The target is a GNAT family N-acetyltransferase from Actinomycetes.

Target sequence: MEPVEINAGTWYLRALRADDRVDDRPALADLGEHRADYVSALAAQWDSDALYSWAVCEPTTGELLAEVTLDPATRTVTTRARPGHEQAGQTGADAVQRFAAAMLG

Starting nanobody, numbered sequentially along the chain: QVQLVETGGGLVQAGGSLRLSCATSGFTVSKYIMGWYRQAPGKERELVASISKKGNTFYADSVKGRFTISRDNAKNTISLEMNSLKPDDTAVYYCNILRSRELRRSNWGQGTQVTVSS

Predicted starting complex, target first:
Amino acid sequence: MEPVEINAGTWYLRALRADDRVDDRPALADLGEHRADYVSALAAQWDSDALYSWAVCEPTTGELLAEVTLDPATRTVTTRARPGHEQAGQTGADAVQRFAAAMLG
Amino acid sequence: QVQLVETGGGLVQAGGSLRLSCATSGFTVSKYIMGWYRQAPGKERELVASISKKGNTFYADSVKGRFTISRDNAKNTISLEMNSLKPDDTAVYYCNILRSRELRRSNWGQGTQVTVSS
């Protein structure tokens, strides 16, 4: 499906991006993710409904603080947070769990 | 030929209410997960509310308790009741199918402008 943005407390959730205006790759490197095609692969997975993925973003800067993923077949939610941003990751994961329970149940 | 036509927007003072309507054609709304989205200038389009095939609802935190999504199967429409409106709710509002493989090519409608003055 098309990616959807979600509010999660003080943070917002958007699809990961690696373009001229927004580049999540430096923040992904903090998570240990270095693959050059990672963001484009996630976009293809959104389109195929294979996996949904979000950047949990700081609202002022737009910076990725955590990554949240949802497997729509199993409704499994997973998160990876940058050091010191575990609450952003948890809050984002909780919002995605509510979205999955309501929309996929 | 999927079509979505949003109506009911307008100018309202903060604390006011509006009811948006989404007229659909080319599909049966109860067979799909439907959503209301909004886009403010310079921002990405965001999901504000959605309704599942079973009638379960989801709301973004920014609108919970103030907005209500509903579906009328007989009229093939979805609606968004908006109460306690704030200037931050100012946006163009759109409806669309949230998830479908067979209708992935549907275009967004024109949307309906909601403007909330302080």
């Amino acid at each position: 499906m098309e990616p959807v943005e979600i509010n999660a407390g003080t943070w917002y959730l958007r699809a990961l991006r690696a373009d001229d205006r927004v580049d999540d790759r430096p923040a992904l490197a903090d998570l240990g993710e270095h693959r050059a095609d990672y963001v484009s692969a996630l976009a293809a997975q959104w389109d195929s409904d294979a996996l949904y993925s979000w950047a949990v973003c700081e609202p002022t800067t737009g910076e990725l603080l955590a990554e949240v993923t949802l497997d729509p077949a199993t409704r499994t939610v997973t998160t990876r947070a940058r050091p010191g941003h575990e609450q952003a990751g948890q809050t984002g994961a909780d919002a995605v769990q509510r979205f999955a329970a309501a929309m996929l149940g | 030929q999927v079509q979505l036509v949003e109506t009911g927007g307008g100018l309202v003072q903060a604390g006011g209410s509006l009811r948006l309507s989404c007229a659909t054609s080319g599909f049966t709304v109860s067979k799909y997960i439907m959503g209301w989205y909004r886009q403010a200038p310079g921002k990405e389009r965001e999901l504000v509310a959605s309704i599942s095939k079973k009638g379960n609802t989801f709301y973004a935190d920014s609108v919970k308790g103030r907005f209500t999504i509903s579906r009328d199967n007989a009229k093939n429409t979805i609606s968004l009741e908006m109460n306690s409106l704030k200037p931050d709710d100012t946006a163009v509002y759109y409806c669309n199918i949230l998830r479908s493989r067979e209708l992935r090519r549907s275009n967004w409608g024109q949307g309906t402008q909601v403007t909330v003055s302080s």

All structures and binding effects described here were computed, and none was measured.

## Mutant 1: position 57

What p.Thr57Ile did to predicted binding was strengthen it greatly. The binder's Thr57, in CDR2, only grazed Ala102 and Met103 on a target helix, and isoleucine did the same. Both side chains are beta-branched, but isoleucine is larger and has no hydroxyl. The contacts did not explain the gain. This mutant became the template, the design on which further changes were made.

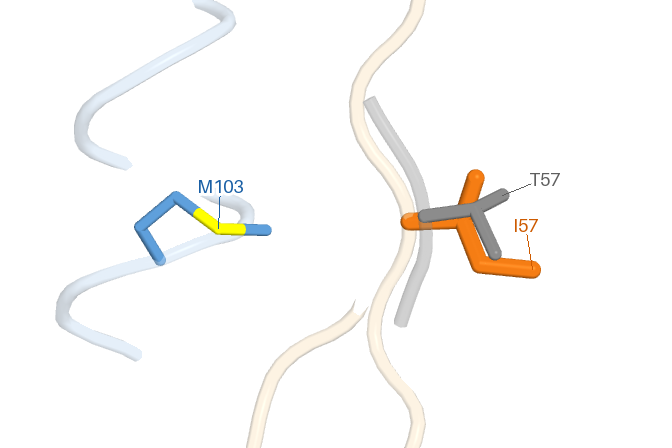
Close-up of p.Thr57Ile with target Met103, showing the old side chain in gray, the new one in orange and the target in blue. Dashes in these pictures mark polar contacts in a single prediction; the text counts only contacts that most of the models share.

## Mutant 2: position 58

Under p.Phe58Tyr, the computed affinity moved sharply downward. The CDR2 phenylalanine had rested against the target's Ile6, Arg98 and Phe99, bridging a strand and a helix. With tyrosine, the binder could not be placed reliably. The added hydroxyl may have suited this largely greasy site poorly.

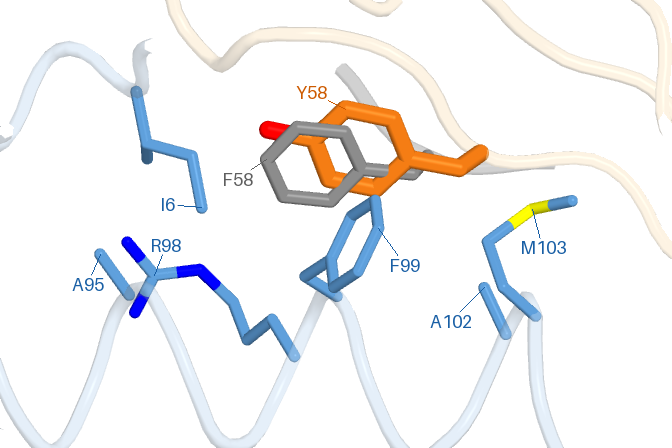
Close-up of p.Phe58Tyr with target Ile6, Ala95, Arg98, Phe99, Ala102 and Met103.

## Mutant 3: position 56

With p.Asn56Tyr applied, predicted binding was roughly maintained. Asn56 in CDR2 lay against the target's Ala102, and tyrosine kept that contact while also reaching Gly105. There seemed to be room for a ring but little reward for it, so asparagine stayed.

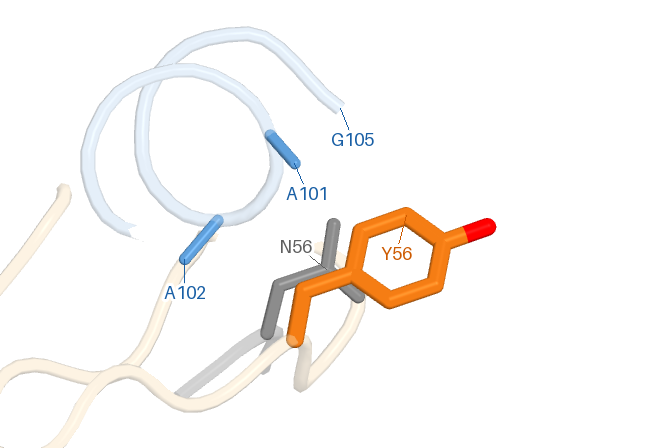
Close-up of p.Asn56Tyr with target Ala101, Ala102 and Gly105.

## Mutant 4: position 33

Modelled engagement of the target by the p.Ile33Leu variant intensified. This CDR1 residue pressed against the target's Met103 both before and after. Leucine branches one carbon farther from the backbone, which may have given a better fit to the flexible methionine, though the shared contact could not confirm that. Leu33 joined Ile57 in the template.

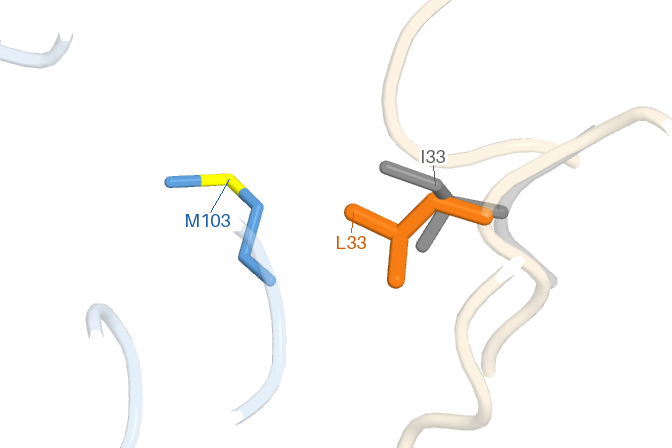
Close-up of p.Ile33Leu with target Met103.

## Mutant 5: position 50

What p.Ser50Met did to computed binding was strengthen it. The small CDR2 serine had only brushed the target's Phe99, whereas methionine settled against Phe99, Ala102 and Met103. A long, flexible, nonpolar side chain probably filled spare room over this hydrophobic face of the helix. The gain came despite a lost salt bridge between binder Arg99 and target Asp49, and Met50 was carried forward.

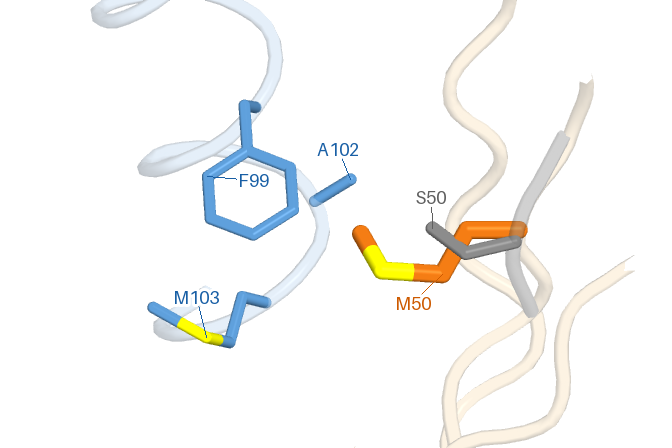
Close-up of p.Ser50Met with target Phe99, Ala102 and Met103.

## Mutant 6: position 99

Under p.Arg99Gly, the predicted affinity fell steeply. The CDR3 arginine had lain against the target's Met1 and Asp49 and hydrogen-bonded to its Tyr52. Glycine made only a backbone hydrogen bond, to target Glu2.

Elsewhere, binder Glu44 and Glu46 stopped packing against target Glu5, and binder Leu47 left target Val4. New contacts appeared, including binder Leu98 against Val4 and a hydrogen bond from binder Glu46 to target Asn7, but they apparently could not replace the long polar side chain. The template kept Arg99.

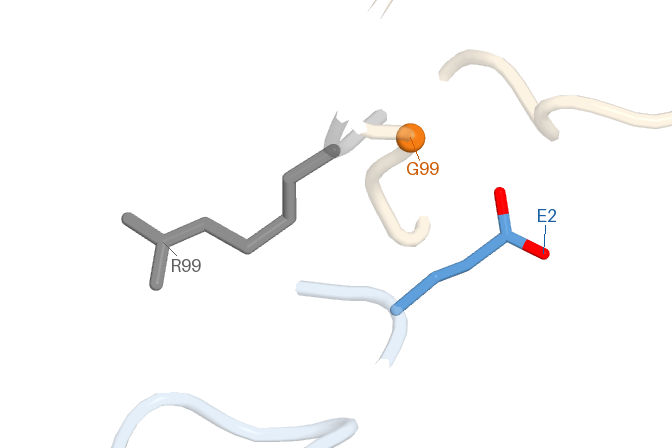
Close-up of p.Arg99Gly with target Glu2, the old binder overlaid on the new pose.

## Mutant 7: position 54

With p.Lys54Ile applied, predicted binding was reduced. Lys54 in CDR2 had both touched the target's last residue, Gly105, and hydrogen-bonded to its backbone. Isoleucine kept the touch, but its side chain cannot donate a hydrogen bond. That loss was the likely cost, and lysine was retained.

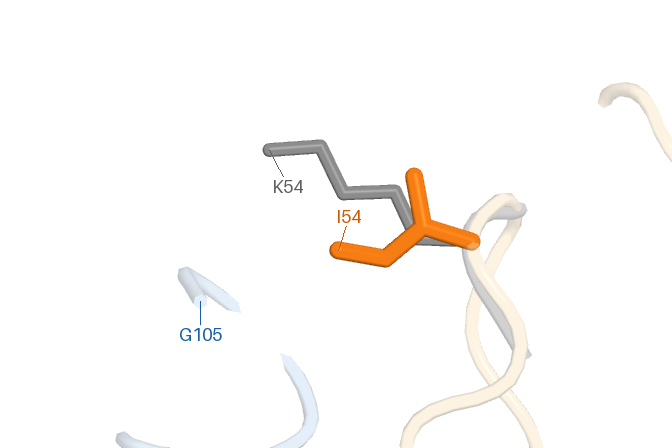
Close-up of p.Lys54Ile with target Gly105.

## Mutant 8: position 52

Computed engagement of the target by the p.Ser52Tyr variant waned considerably. The CDR2 serine had scarcely met the target's Ala102, while tyrosine leaned on Met103. However, binder Lys54 lost its hydrogen bond to target Gly105, and binder Glu46 and Leu47 lost their packing against target Glu5 and Val4. The ring probably needed more room than the interface could spare, and it was not kept.

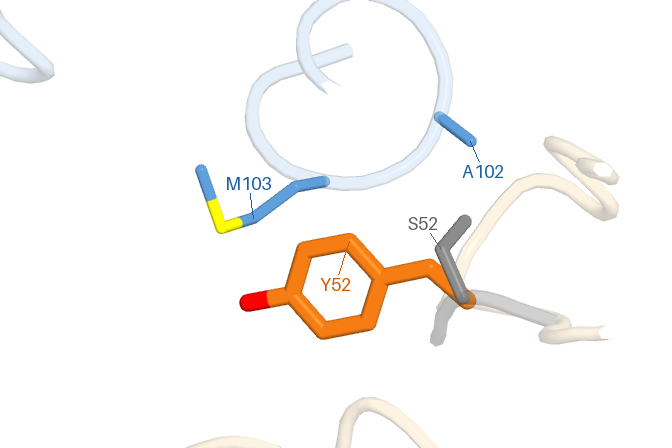
Close-up of p.Ser52Tyr with target Ala102 and Met103.

## Mutant 9: position 58

What p.Phe58Pro did to predicted binding was weaken it severely. Phenylalanine had covered the target's Ile6, Arg98 and Phe99, and with proline no dependable binding pose emerged. Proline offers much less surface and constrains the backbone, and either could have unsettled the site. Phe58 stayed.

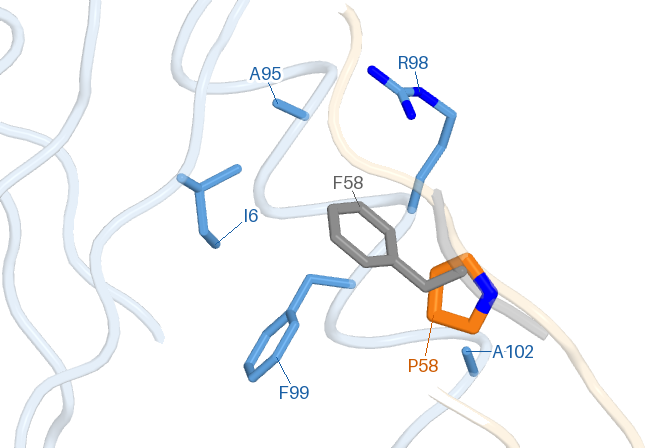
Close-up of p.Phe58Pro with target Ile6, Ala95, Arg98, Phe99 and Ala102, the variant overlaid on the earlier design's pose.

## Mutant 10: position 99

Under p.Arg99Val, the modelled affinity dropped a long way. Valine gave up arginine's contacts with the target's Met1, Asp49 and Tyr52 and instead met its Val4, Ile6 and Phe99 in a shifted pose. Binder Glu46 left target Glu5, Lys54 no longer lay against target Gly105, and Ser62 lost its backbone hydrogen bond to target Asn7. As with glycine, removing arginine's reach and polar tip seemed to disturb distant parts of the interface. The template was unchanged.

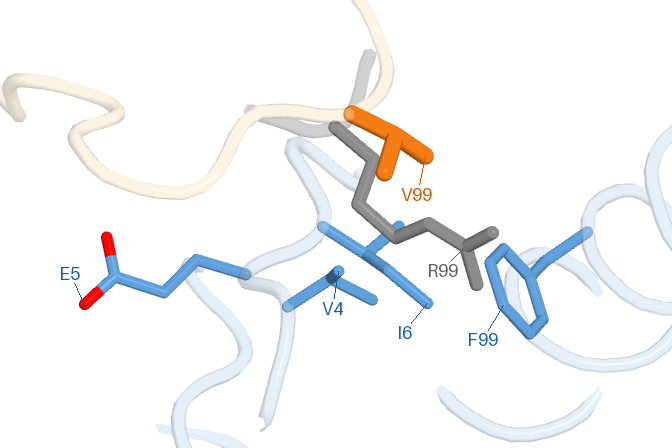
Close-up of p.Arg99Val with target Val4, Glu5, Ile6 and Phe99, the old binder overlaid on the new pose.

## Mutant 11: position 58

With p.Phe58Tyr applied to a template that now held Leu33 and Met50, predicted binding was greatly reduced. This time a pose was obtained. Tyrosine kept the contacts with the target's Arg98 and Phe99 but lost Ile6, and binder Ser62 stopped packing against target Asn7. The hydroxyl may have kept the ring from seating against the target strand. Together with the proline result, this suggested a need for a large, wholly nonpolar side chain, and Phe58 remained.

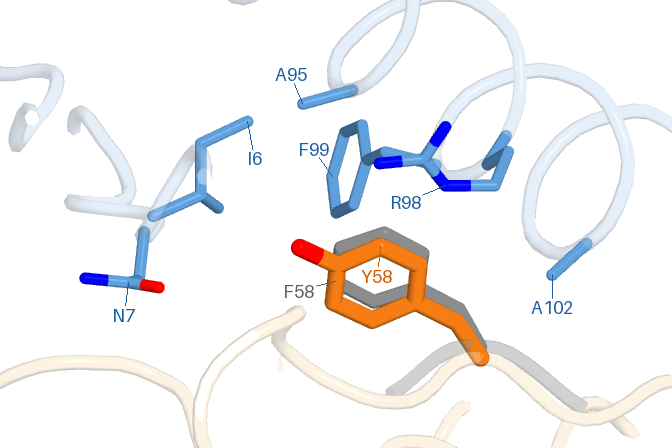
Close-up of p.Phe58Tyr with target Ile6, Asn7, Ala95, Arg98, Phe99 and Ala102.

## Mutant 12: position 52

Predicted engagement of the target by the p.Ser52Arg variant fell away markedly. Where serine had just skimmed the target's Ala102, arginine hydrogen-bonded to that residue's backbone and lay against Met103 and Gly105. In exchange, binder Lys54 lost both its hydrogen bond and its packing with Gly105, and binder Leu98 left target Phe99. Arginine and tyrosine differ in chemistry but each broke the Lys54 bond, which pointed to bulk as the shared problem. Serine was kept.

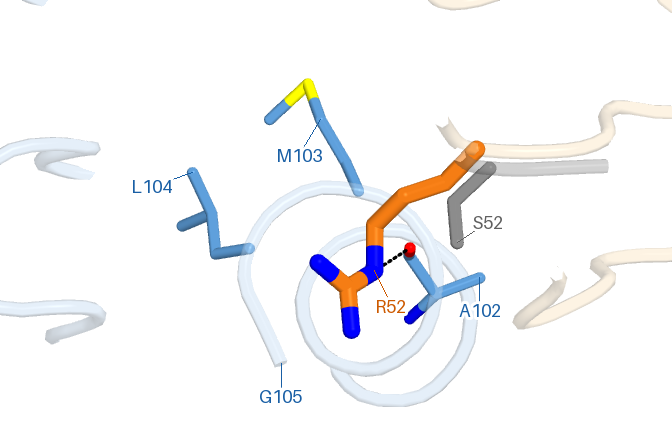
Close-up of p.Ser52Arg with target Ala102, Met103, Leu104 and Gly105.

## Mutant 13: position 101

What p.Arg101Lys did to computed binding was leave it about as it was. In the template, this CDR3 arginine had no stable contact with the target, whereas lysine formed a salt bridge with the target's Asp49. Exposed salt bridges often add little, because water competes for both partners, and that may have applied here. The template kept arginine.

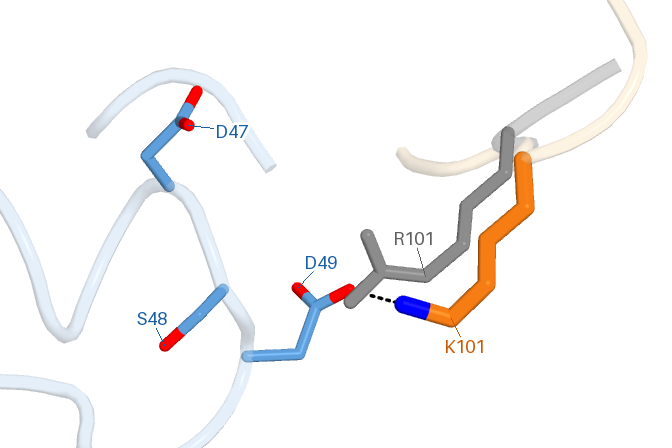
Close-up of p.Arg101Lys with target Asp47, Ser48 and Asp49.

## Mutant 14: position 33

Under p.Leu33Trp, the predicted affinity moved far downward. Leucine had contacted the target's Met103, and tryptophan reached both Met103 and Leu104, but the pose shifted. Binder Met50 picked up target Met1, and Phe58 picked up target Val4 and Met103. Meanwhile, the binder's framework lost its hold on target Glu5, including the packing by Glu44 and Glu46 and the backbone hydrogen bond from Leu47. The indole was probably too large for a site that accepted isoleucine and preferred leucine, so Leu33 stayed.

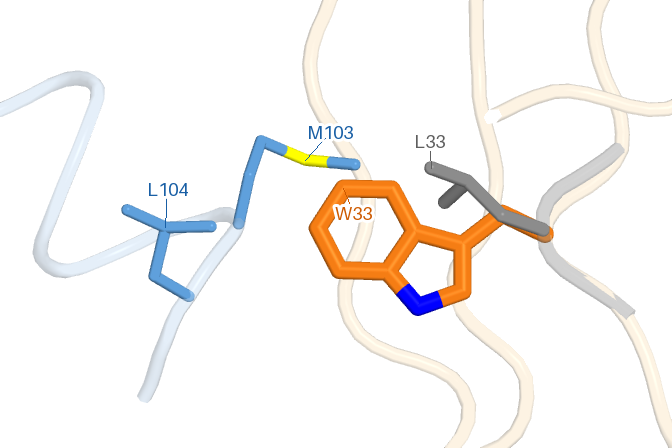
Close-up of p.Leu33Trp with target Met103 and Leu104, the old binder overlaid on the new pose.

## Mutant 15: position 101

With p.Arg101Leu applied, modelled binding was much reduced. Arginine had held no lasting contact, and leucine only grazed the target's Asp49, so direct contacts did not account for the drop. Since lysine was tolerated, positive charge near this acidic target loop may have mattered even without a fixed salt bridge. Leucine was not adopted.

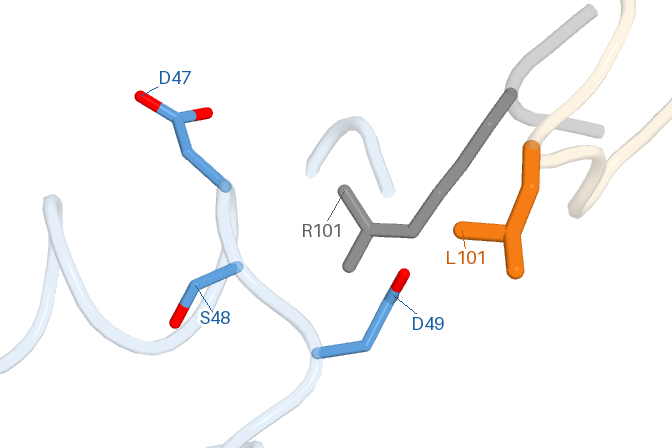
Close-up of p.Arg101Leu with target Asp47, Ser48 and Asp49.

## Mutant 16: position 104

Predicted engagement of the target by the p.Arg104His variant persisted essentially unchanged. This CDR3 arginine had formed a salt bridge with the target's Asp47 in the starting design, but it had no consistent partner in the template, and neither did histidine. The position seemed to contribute little by this stage, and arginine stayed.

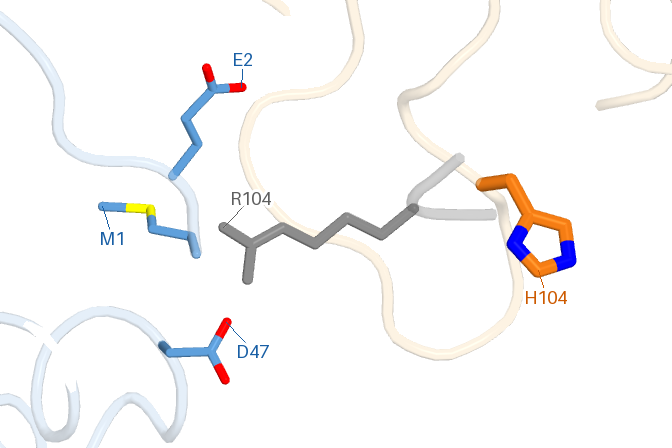
Close-up of p.Arg104His with target Met1, Glu2 and Asp47.

## Mutant 17: position 57

What p.Ile57Thr, a return to the starting residue, did to predicted binding was weaken it greatly. Both side chains made only glancing contact with the target's Ala102, and the mutant even regained the salt bridge between binder Arg99 and target Asp49. The contacts again left the result unexplained, although isoleucine may have helped to shape CDR2. Favored now in two backgrounds, Ile57 remained.

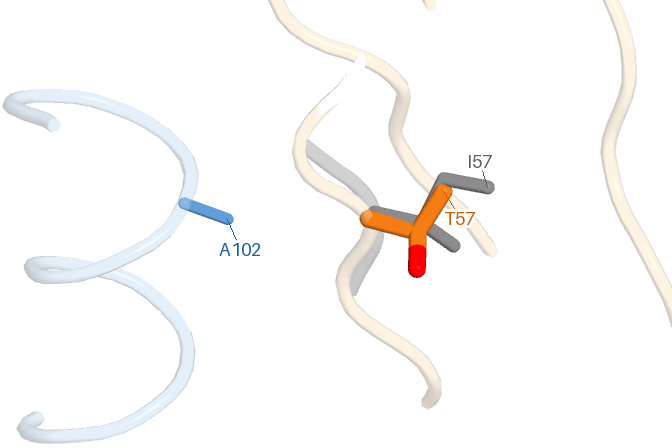
Close-up of p.Ile57Thr with target Ala102.

## The final design

The best design carried p.Ile33Leu, p.Ser50Met and p.Thr57Ile. It had a confidently modelled interface and was predicted to bind far better than the starting nanobody.

Final sequence: QVQLVETGGGLVQAGGSLRLSCATSGFTVSKYLMGWYRQAPGKERELVAMISKKGNIFYADSVKGRFTISRDNAKNTISLEMNSLKPDDTAVYYCNILRSRELRRSNWGQGTQVTVSS

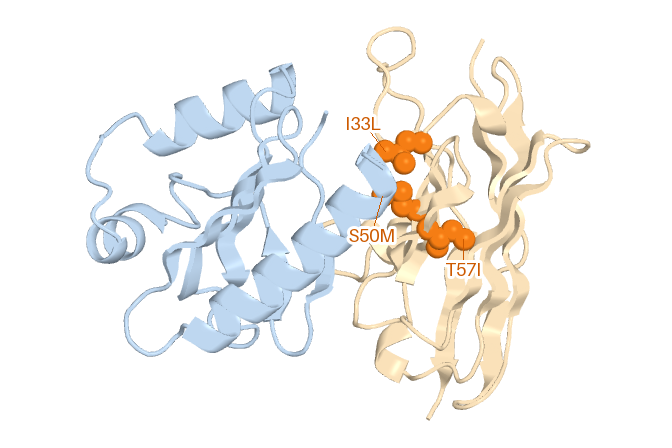
The whole final complex, with the target in pale blue, the binder in pale orange and the side chains that differ from the start as orange spheres.

## What this target wants

The predictions favored close nonpolar packing over the target helix bearing Phe99, Ala102 and Met103. On the binder, that meant leucine at 33, methionine at 50 and phenylalanine at 58, which also reached target Ile6. Isoleucine at 57 was strongly favored despite its slight contact.

Around this core, the models preferred a hydrogen-bond donor, lysine, at binder position 54 for target Gly105, and arginine at 99 for target Met1, Asp49 and Tyr52. Either arginine or lysine served at 101, while 56 and 104 each tolerated the one change tried. The binder's framework also took part, though it was never varied: Leu47, Asp61 and Ser62 made backbone hydrogen bonds along the target strand at Glu5 and Asn7, and Asp61 formed a salt bridge with target Arg98.

The predictions argued against bulky side chains at binder position 52, tryptophan at 33, tyrosine or proline at 58, and nonpolar replacements for the basic residues at 54, 99 and 101. Above all, they disfavored new local contacts that came at the expense of the binder's hold on the target's N-terminal strand or on Gly105.